The target is a DUF5678 domain-containing protein from Chloroflexota.

Target sequence: MGLQKIQAETVITLQTDLTQDLKKLAACQRVPPDEIVTIALRRYMRQLQEQKIQKEAKSFRAMHTELVKQYQGQVVAIHEGQVVDHDEDFTALHRRVRKRFGHTAVLLRRVGPDPERVLTFRSPRFERGGA

Starting minibinder sequence: DEIRFRIPFMPPDEIAERIAAALMARGYATVTIRINGEYAAADPDDDPAGGPGARVEFDVEAQAADEDEPIPVPVFLRYDEETDTFTVTLRFRR

This is the structural model for those sequences.
């Protein structure tokens, strides 16, 4: 039992009507109620992460002209609409960001000449048969 | 149809090269990959060993030489922290 701290060990109590609805759904789908909650919460957390990254990507595109002036060729880490770290080495930056921000979604993106990263690959040689 | 392979942890540009190579080995002439975002985040459902993962979003299209239209190729990445590798799954319909 932690003093005033919010940890993974905190007990969460659901409202009675939600608990009843959850038990009904669990019976209908033939899965344990706690598994349904785990799946739903992970899906919601994933949706929040995706939404955050979409916002950070919008910020990157909006800042791109300034980012090129300072960071062209580097990878930037964007959190809450601001550059919070950068490095030429993606792997080094990723490790620092993971250590600093944990499970918080942070956009890591290389600053190239275009705000969008689209790569096109062509087979070196590909011909249809016969003329 | 499905292509699956493993790669070490690497920058998204290099992952894109590996995806393109796998599709071109299957006979596609052109592969276009948009890299939509990268972040340092964990996926609690897909990480039984624990720890944060990397999430990269790719929009992949592949086009055969004798076709006028590319097809979308859904991409799924699973990070394994113990081996520091991604398992890449490409799914497409024929």
């Amino acid at each position: 039992m932690g003093l005033q701290k919010i940890q993974a060990e905190t007990v969460i109590t659901l409202q009675t009507d939600l608990t009843q609805d959850l038990k009904k759904l669990a019976a209908c789908q033939r899965v344990p109620p706690d598994e349904i909650v785990t799946i739903a919460l992970r899906r919601y957390m994933r949706q929040l992460q995706e939404q955050k990254i979409q916002k950070e990507a919008k910020s990157f595109r909006a800042m791109h002209t300034e980012l090129v002036k300072q960071y062209q060729g580097q990878v930037v880490a964007i959190h809450e609409g601001q550059v919070v770290d950068h490095d030429e080495d993606f792997t080094a930056l990723h490790r620092r960001v993971r250590k600093r921000f944990g499970h918080t979604a942070v956009l890591l993106r290389r600053v190239g000449p275009d705000p969008e990263r689209v790569l096109t690959f062509r087979s070196p040689r590909f011909e249809r048969g016969g003329a | 149809d499905e292509i699956r392979f493993r790669i070490p942890f690497m920058p998204p540009d290099e992952i894109a090269e590996r995806i393109a190579a796998a599709l071109m080995a299957r006979g596609y002439a052109t592969v276009t990959i948009r890299i939509n975002g990268e972040y340092a985040a964990a996926d609690p459902d897909d990480d039984p060993a624990g720890g944060p993962g990397a999430r990269v979003e790719f929009d992949v299209e592949a086009q055969a030489a004798d076709e006028d239209e590319p097809i979308p190729v859904p991409v799924f990445l699973r990070y394994d922290e113990e081996t520091d590798t991604f398992t890449v799954t490409l799914r497409f319909r024929r």

Nothing here is measured: all structures and binding effects are computational predictions.

Trial 1. Binder substitutions M24L+A40P: a probable wash in predicted binding. In helix 1, L24 keeps methionine's contacts with target R122 and S123 but loses F121. In strand 3, proline has no amide hydrogen, and A40's backbone hydrogen bond to target V106 disappears, at no evident net cost. The starting design remains the parent sequence, on which further substitutions are made.

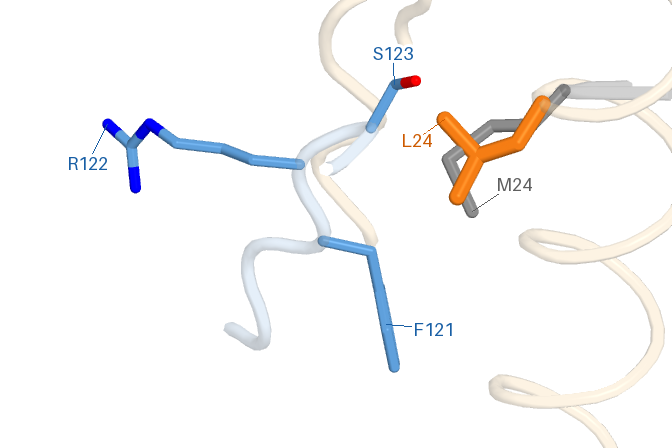
M24L beside target F121, R122 and S123, with the old side chain gray, the new one orange and target residues blue. Dashes in these pictures mark polar contacts in a single prediction; some don't hold up in repeat predictions, and the text doesn't count them.

Trial 2. In the model, the V31T+G37S variant may well bind as tightly as the parent sequence, which stays. T31 preserves strand 2's backbone hydrogen bond to target F121, plausibly because threonine, like valine, suits a strand. Binder loop position 37 only grazes the target either way.

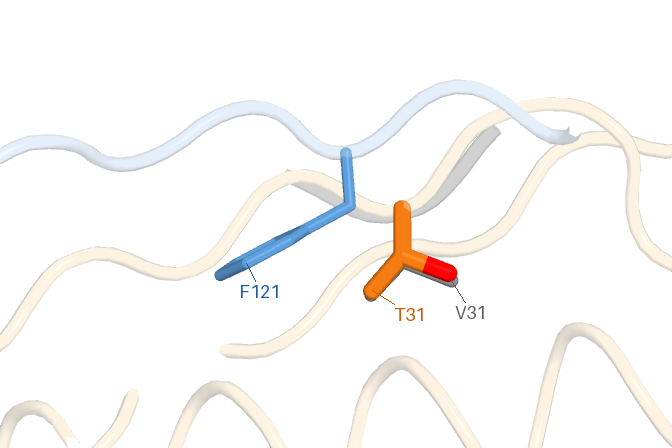
V31T beside target F121.

Trial 3. The modelled complex bearing E38M is likely far tighter than with the parent sequence. This strand 3 position keeps its backbone hydrogen bond to target L108 and now packs against target F90, whose aromatic ring presumably suits a flexible nonpolar chain better than a carboxylate. Binder A41 and P44 also gain contact with target H103. E38M is carried forward.

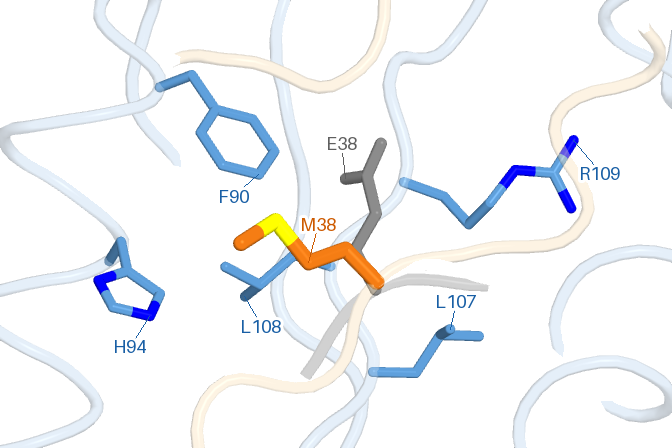
E38M among target F90, H94 and L108.

Trial 4. P44L+P52I: probably no change in predicted binding, so neither is kept. In the binder's loop, position 44 trades target H103 for M45, while position 52, previously just brushing target R46, reaches R98, G102 and H103. Contacts lost by binder Y39 and A41 may offset these gains.

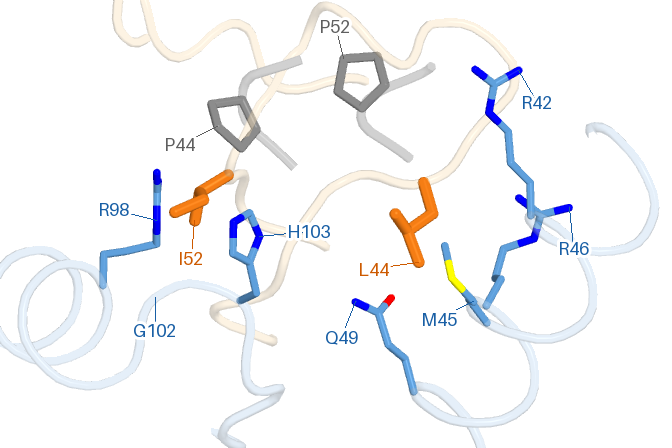
P44L+P52I near target M45, R98 and H103, with the old binder laid onto the new pose.

Trial 5. The R55Y+Y79D variant is predicted to bind less tightly than the parent sequence. Loop residue Y55 meets target R46, where arginine had no stable partner. In strand 5, D79 replaces tyrosine's hydrogen bond to target R98 with a salt bridge and bonds to target H94. Binder P12 loses target F90, a possible cost, but neither substitution can be singled out.

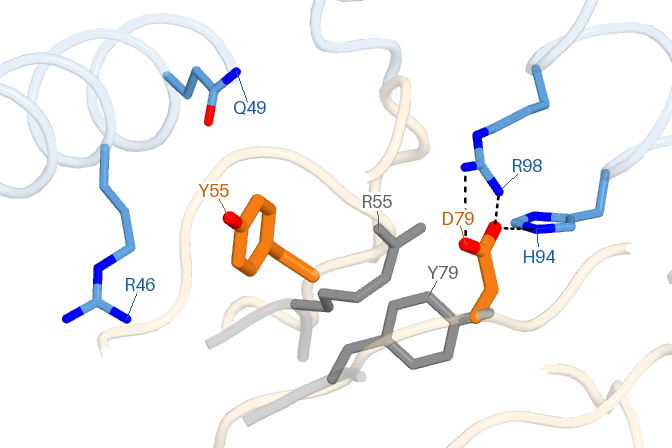
R55Y+Y79D near target R46, H94 and R98.

Trial 6. The computed complex bearing A40H is likely no different in strength, and the parent sequence stays. Alanine lies against target V97 and L108 and bonds to the V106 backbone. The larger histidine instead touches target R98 and bonds to the G102 backbone, apparently an even exchange.

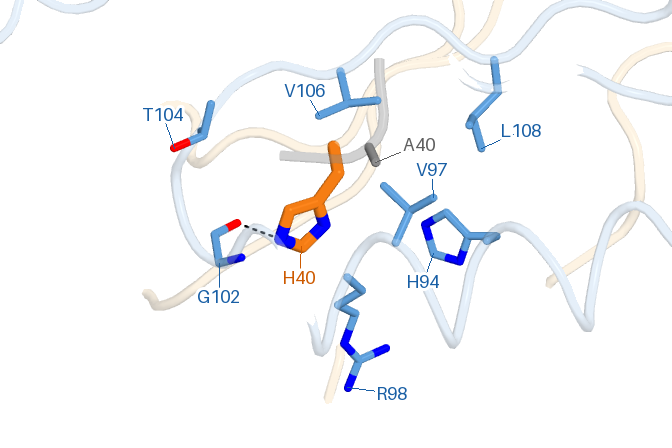
A40H among target V97, R98, G102 and V106.

Trial 7. T30S+I35P: a probable impairment of predicted binding. In strand 2, S30 moves into firmer contact with target R122. P35 still touches target R117 and L119 but lacks isoleucine's backbone hydrogen bond to R117. Broken strand pairing is a plausible cause, though the proline is not tested alone.

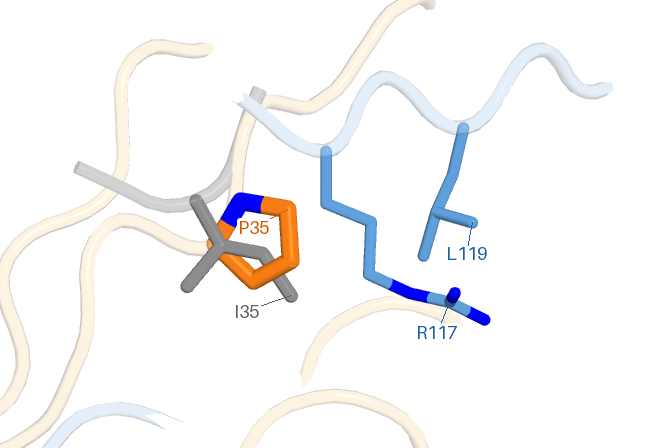
I35P beside target R117 and L119.

Trial 8. By prediction, the P12N+P52W variant may well bind less tightly than the parent sequence. In helix 1, N12 gives up proline's packing against target F90. In the loop, where P52 only brushed target R46, tryptophan finds no lasting partner despite its size.

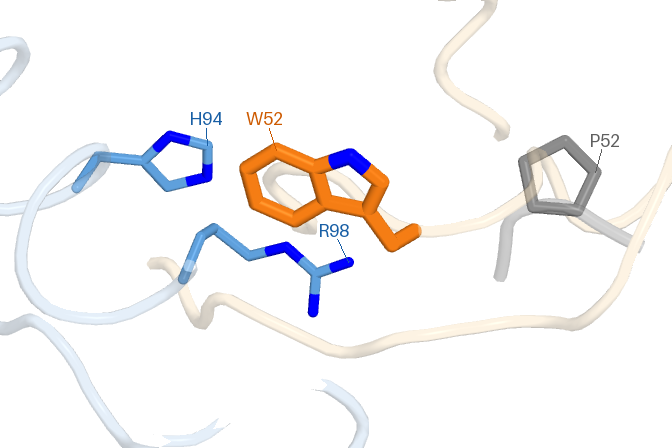
P52W near target H94 and R98, with the old binder laid onto the new pose.

Trial 9. The modelled complex bearing P12Q is likely looser than with the parent sequence. Glutamine also loses target F90, and binder F9 parts from target T91 and H94. Proline may both supply a nonpolar surface and position the neighboring loop.

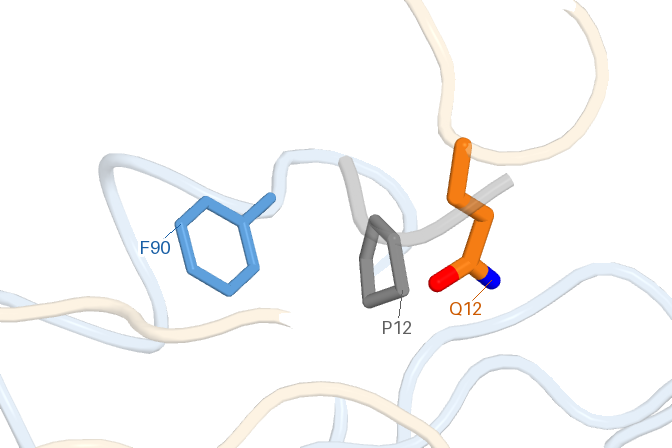
P12Q beside target F90.

Trial 10. P11W+Y79E: probably a large impairment of predicted binding. Loop position 11 leaves target F90 for V75, and position 79 loses its hydrogen bond to target R98. Binder F9 also loses target F90, T91 and H94. The bulky indole may disrupt this patch, although the two effects cannot be separated.

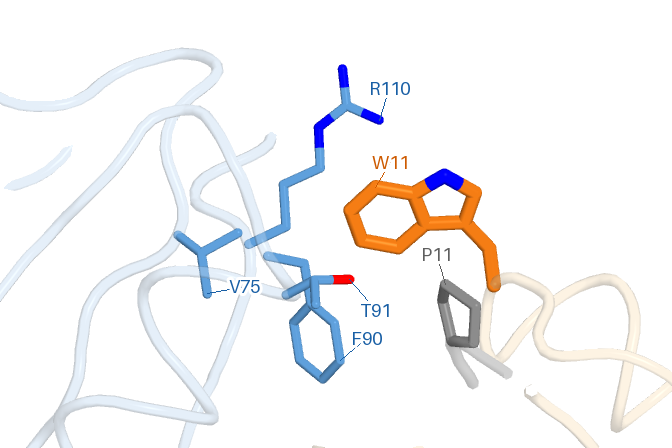
P11W near target V75, F90 and T91.

Trial 11. The A29K+A40H variant is expected to bind about as tightly as the parent sequence and is not kept. In strand 2, K29 retains alanine's backbone bond to target S123 and its packing against F126. H40 again reaches target R98 and G102 and loses L108, this time keeping the V106 bond.

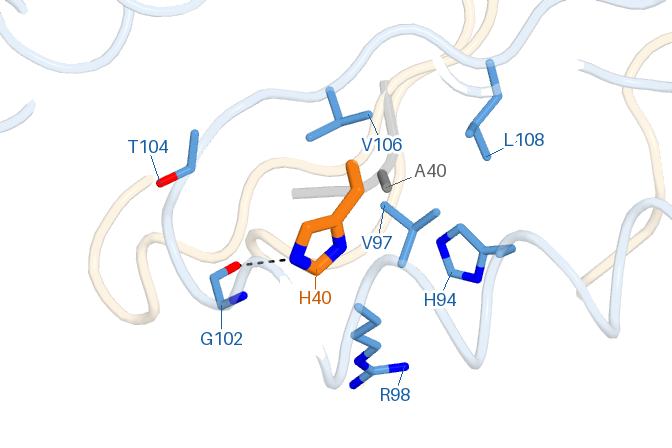
A40H among target V97, R98, G102 and V106.

Trial 12. The computed complex bearing E17W is likely as tight as with the parent sequence, which stays. Both side chains rest against target F121 from helix 1, and the larger aromatic surface finds no additional partner.

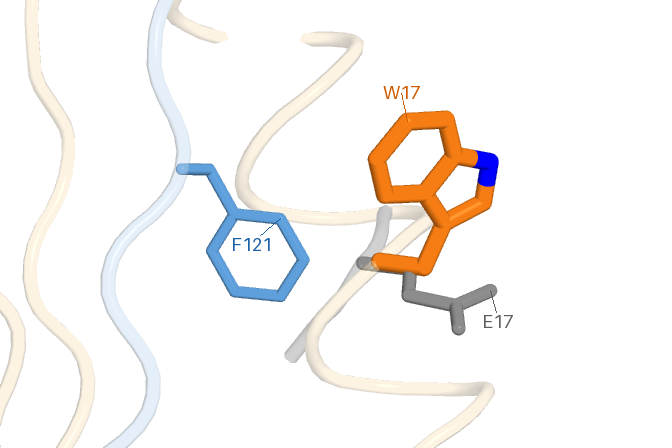
E17W beside target F121.

Trial 13. P12L: a probable impairment of predicted binding. Leucine loses target F90 just as the polar replacements do, and binder F9 again parts from target T91 and H94. This suggests that proline's shape or rigidity matters more than hydrophobicity alone.

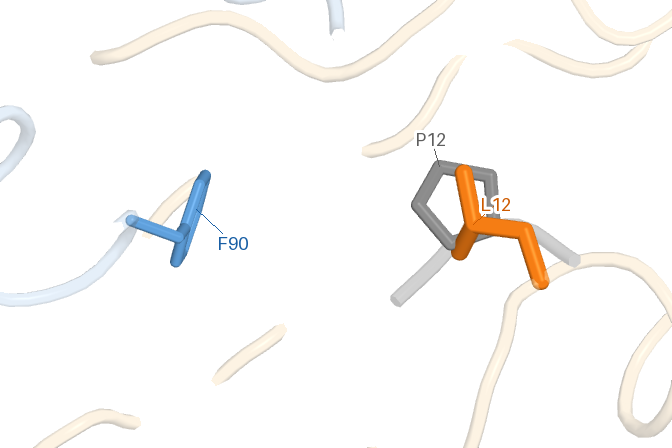
P12L beside target F90.

Trial 14. Taken alone, D13E may well match the parent sequence in predicted affinity, and it is not kept. The longer helix 1 acid retains the salt bridge to target R117, adds one to R110 and touches L119. Exposed salt bridges often contribute little, and binder Y39 and A41 lose contacts meanwhile.

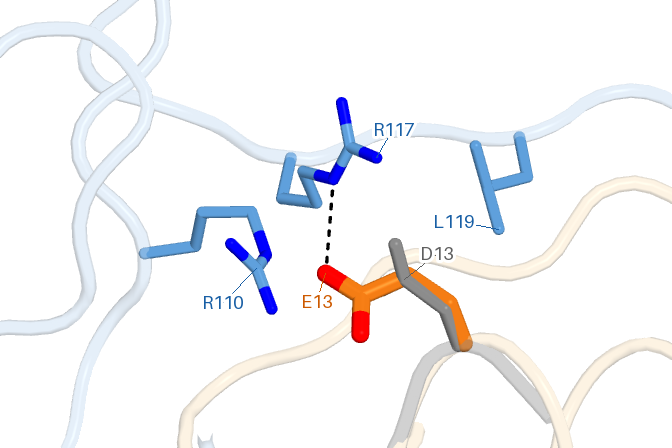
D13E near target R110, R117 and L119.

Trial 15. The modelled complex bearing M24L is likely no tighter or looser, so the parent sequence stays. As in trial 1, leucine holds target R122 and S123 but not F121, suggesting that this contact of methionine is dispensable.

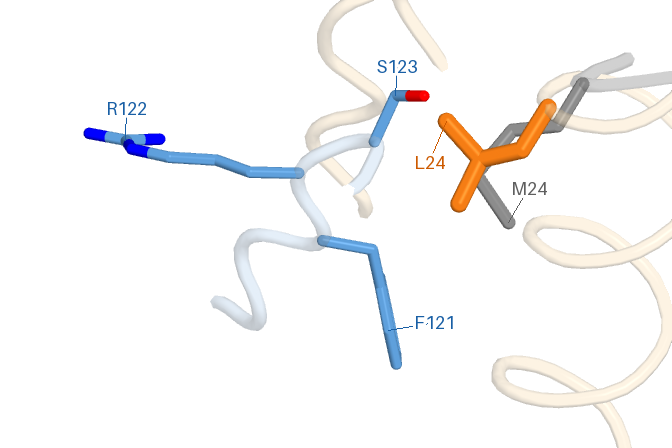
M24L beside target F121, R122 and S123.

Trial 16. A42P+P44F: a probable improvement in predicted binding. In the loop after strand 3, P42 replaces alanine's backbone hydrogen bond to target H103 with packing against H103 and T104. Position 44 moves from target H103 to M45. Proline may stiffen the loop while phenylalanine covers nonpolar surface, but L44 also reaches M45 in trial 4 without a net gain, so the credit stays with the pair. Both are carried forward.

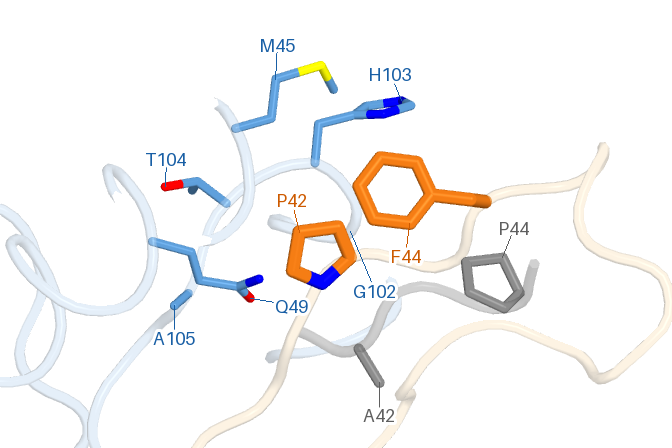
A42P+P44F near target M45, H103 and T104.

Trial 17. In the model, the R34K+Y39R variant may well bind more tightly than the parent sequence. In strand 2, K34 keeps target V118 but loses the salt bridge to E116 and sits near the like-charged R61. In strand 3, R39 keeps target I53, leaves L107, and both packs against and hydrogen-bonds to Q49. That polar contact may outweigh the less favorable charges at position 34, though neither substitution is isolated. Both are carried forward.

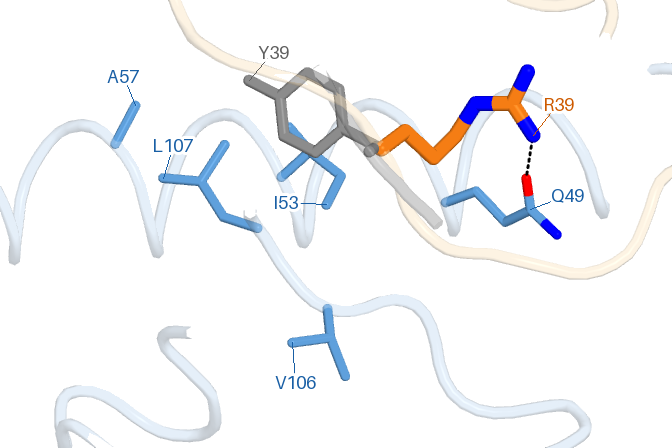
Y39R near target Q49, I53 and L107.

Trial 18. The computed complex bearing A40P is likely far looser than with the parent sequence. Proline adds packing against target H94, V97 and R98 but loses the V106 backbone bond, while binder R39 and P42 lose contacts with target Q49. Losing the V106 bond is tolerated in trials 1 and 6, so the cost here may come from disturbing the remodelled segment around it.

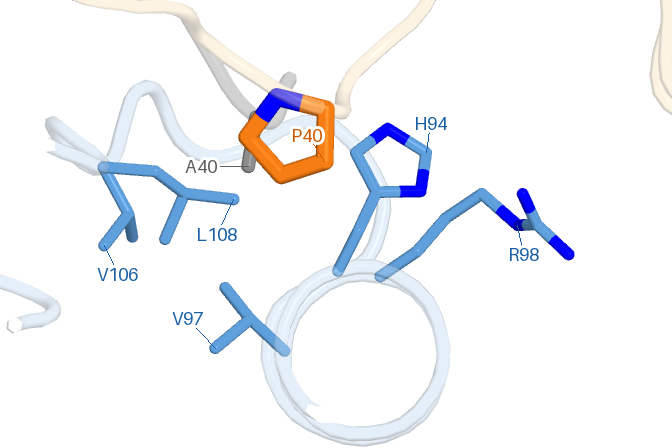
A40P among target H94, V97, R98 and V106.

Trial 19. K34P: probably a large impairment of predicted binding. Packing against target V118 fades to a graze, and binder R39 loses target Q49. The charge near target R61 is gone, but proline presumably distorts strand 2 between binder I33 and I35, both of which pair with the target backbone.

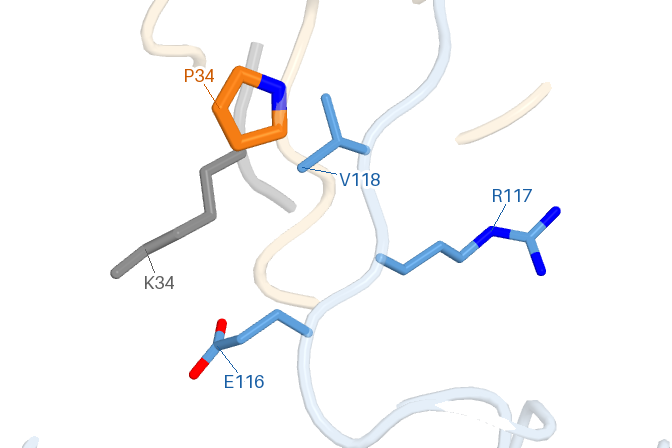
K34P beside target E116, R117 and V118.

The best design overall comes from trial 17 and carries R34K+E38M+Y39R+A42P+P44F. It is predicted to bind far better than the starting design, with a confidently modelled interface.

Final sequence: DEIRFRIPFMPPDEIAERIAAALMARGYATVTIKINGMRAAPDFDDDPAGGPGARVEFDVEAQAADEDEPIPVPVFLRYDEETDTFTVTLRFRR

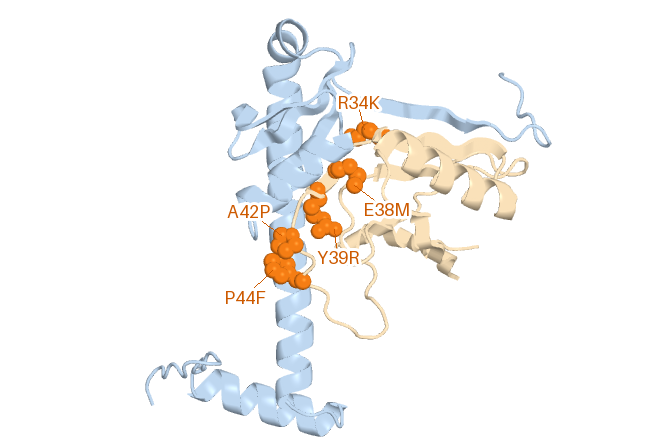
The final complex, with the target pale blue, the binder pale orange and side chains that differ from the start as orange spheres.

The predictions favor a binder that pairs with this target through two strands: binder positions 29, 31, 33 and 35 along target S123 to R117, and positions 38 and 40 against target L108 and V106. Around target F90 they favor a nonpolar cluster of binder F9, P11, P12 and M38. Methionine in place of glutamate at 38 is the clearest single gain, and every variant replacing P12 fares worse.

Further predicted gains come from two pairs: P42 with F44, which lay rings against target H103 and M45, and K34 with R39, which brings a long hydrogen-bond donor to target Q49. An acid of either length at binder position 13 suits target R117, and alanine suffices at 40. Positions 17, 24, 29 and 31 tolerate the replacements tried without benefit.

The predictions argue against proline at binder strand positions 34 and probably 35, and at 40 once its neighbors are remodelled. They also discourage the paired substitutions that put an acid at 79, one of which adds bulk at 11. Both disturb the cluster around target F90, which appears more valuable than extra contacts elsewhere.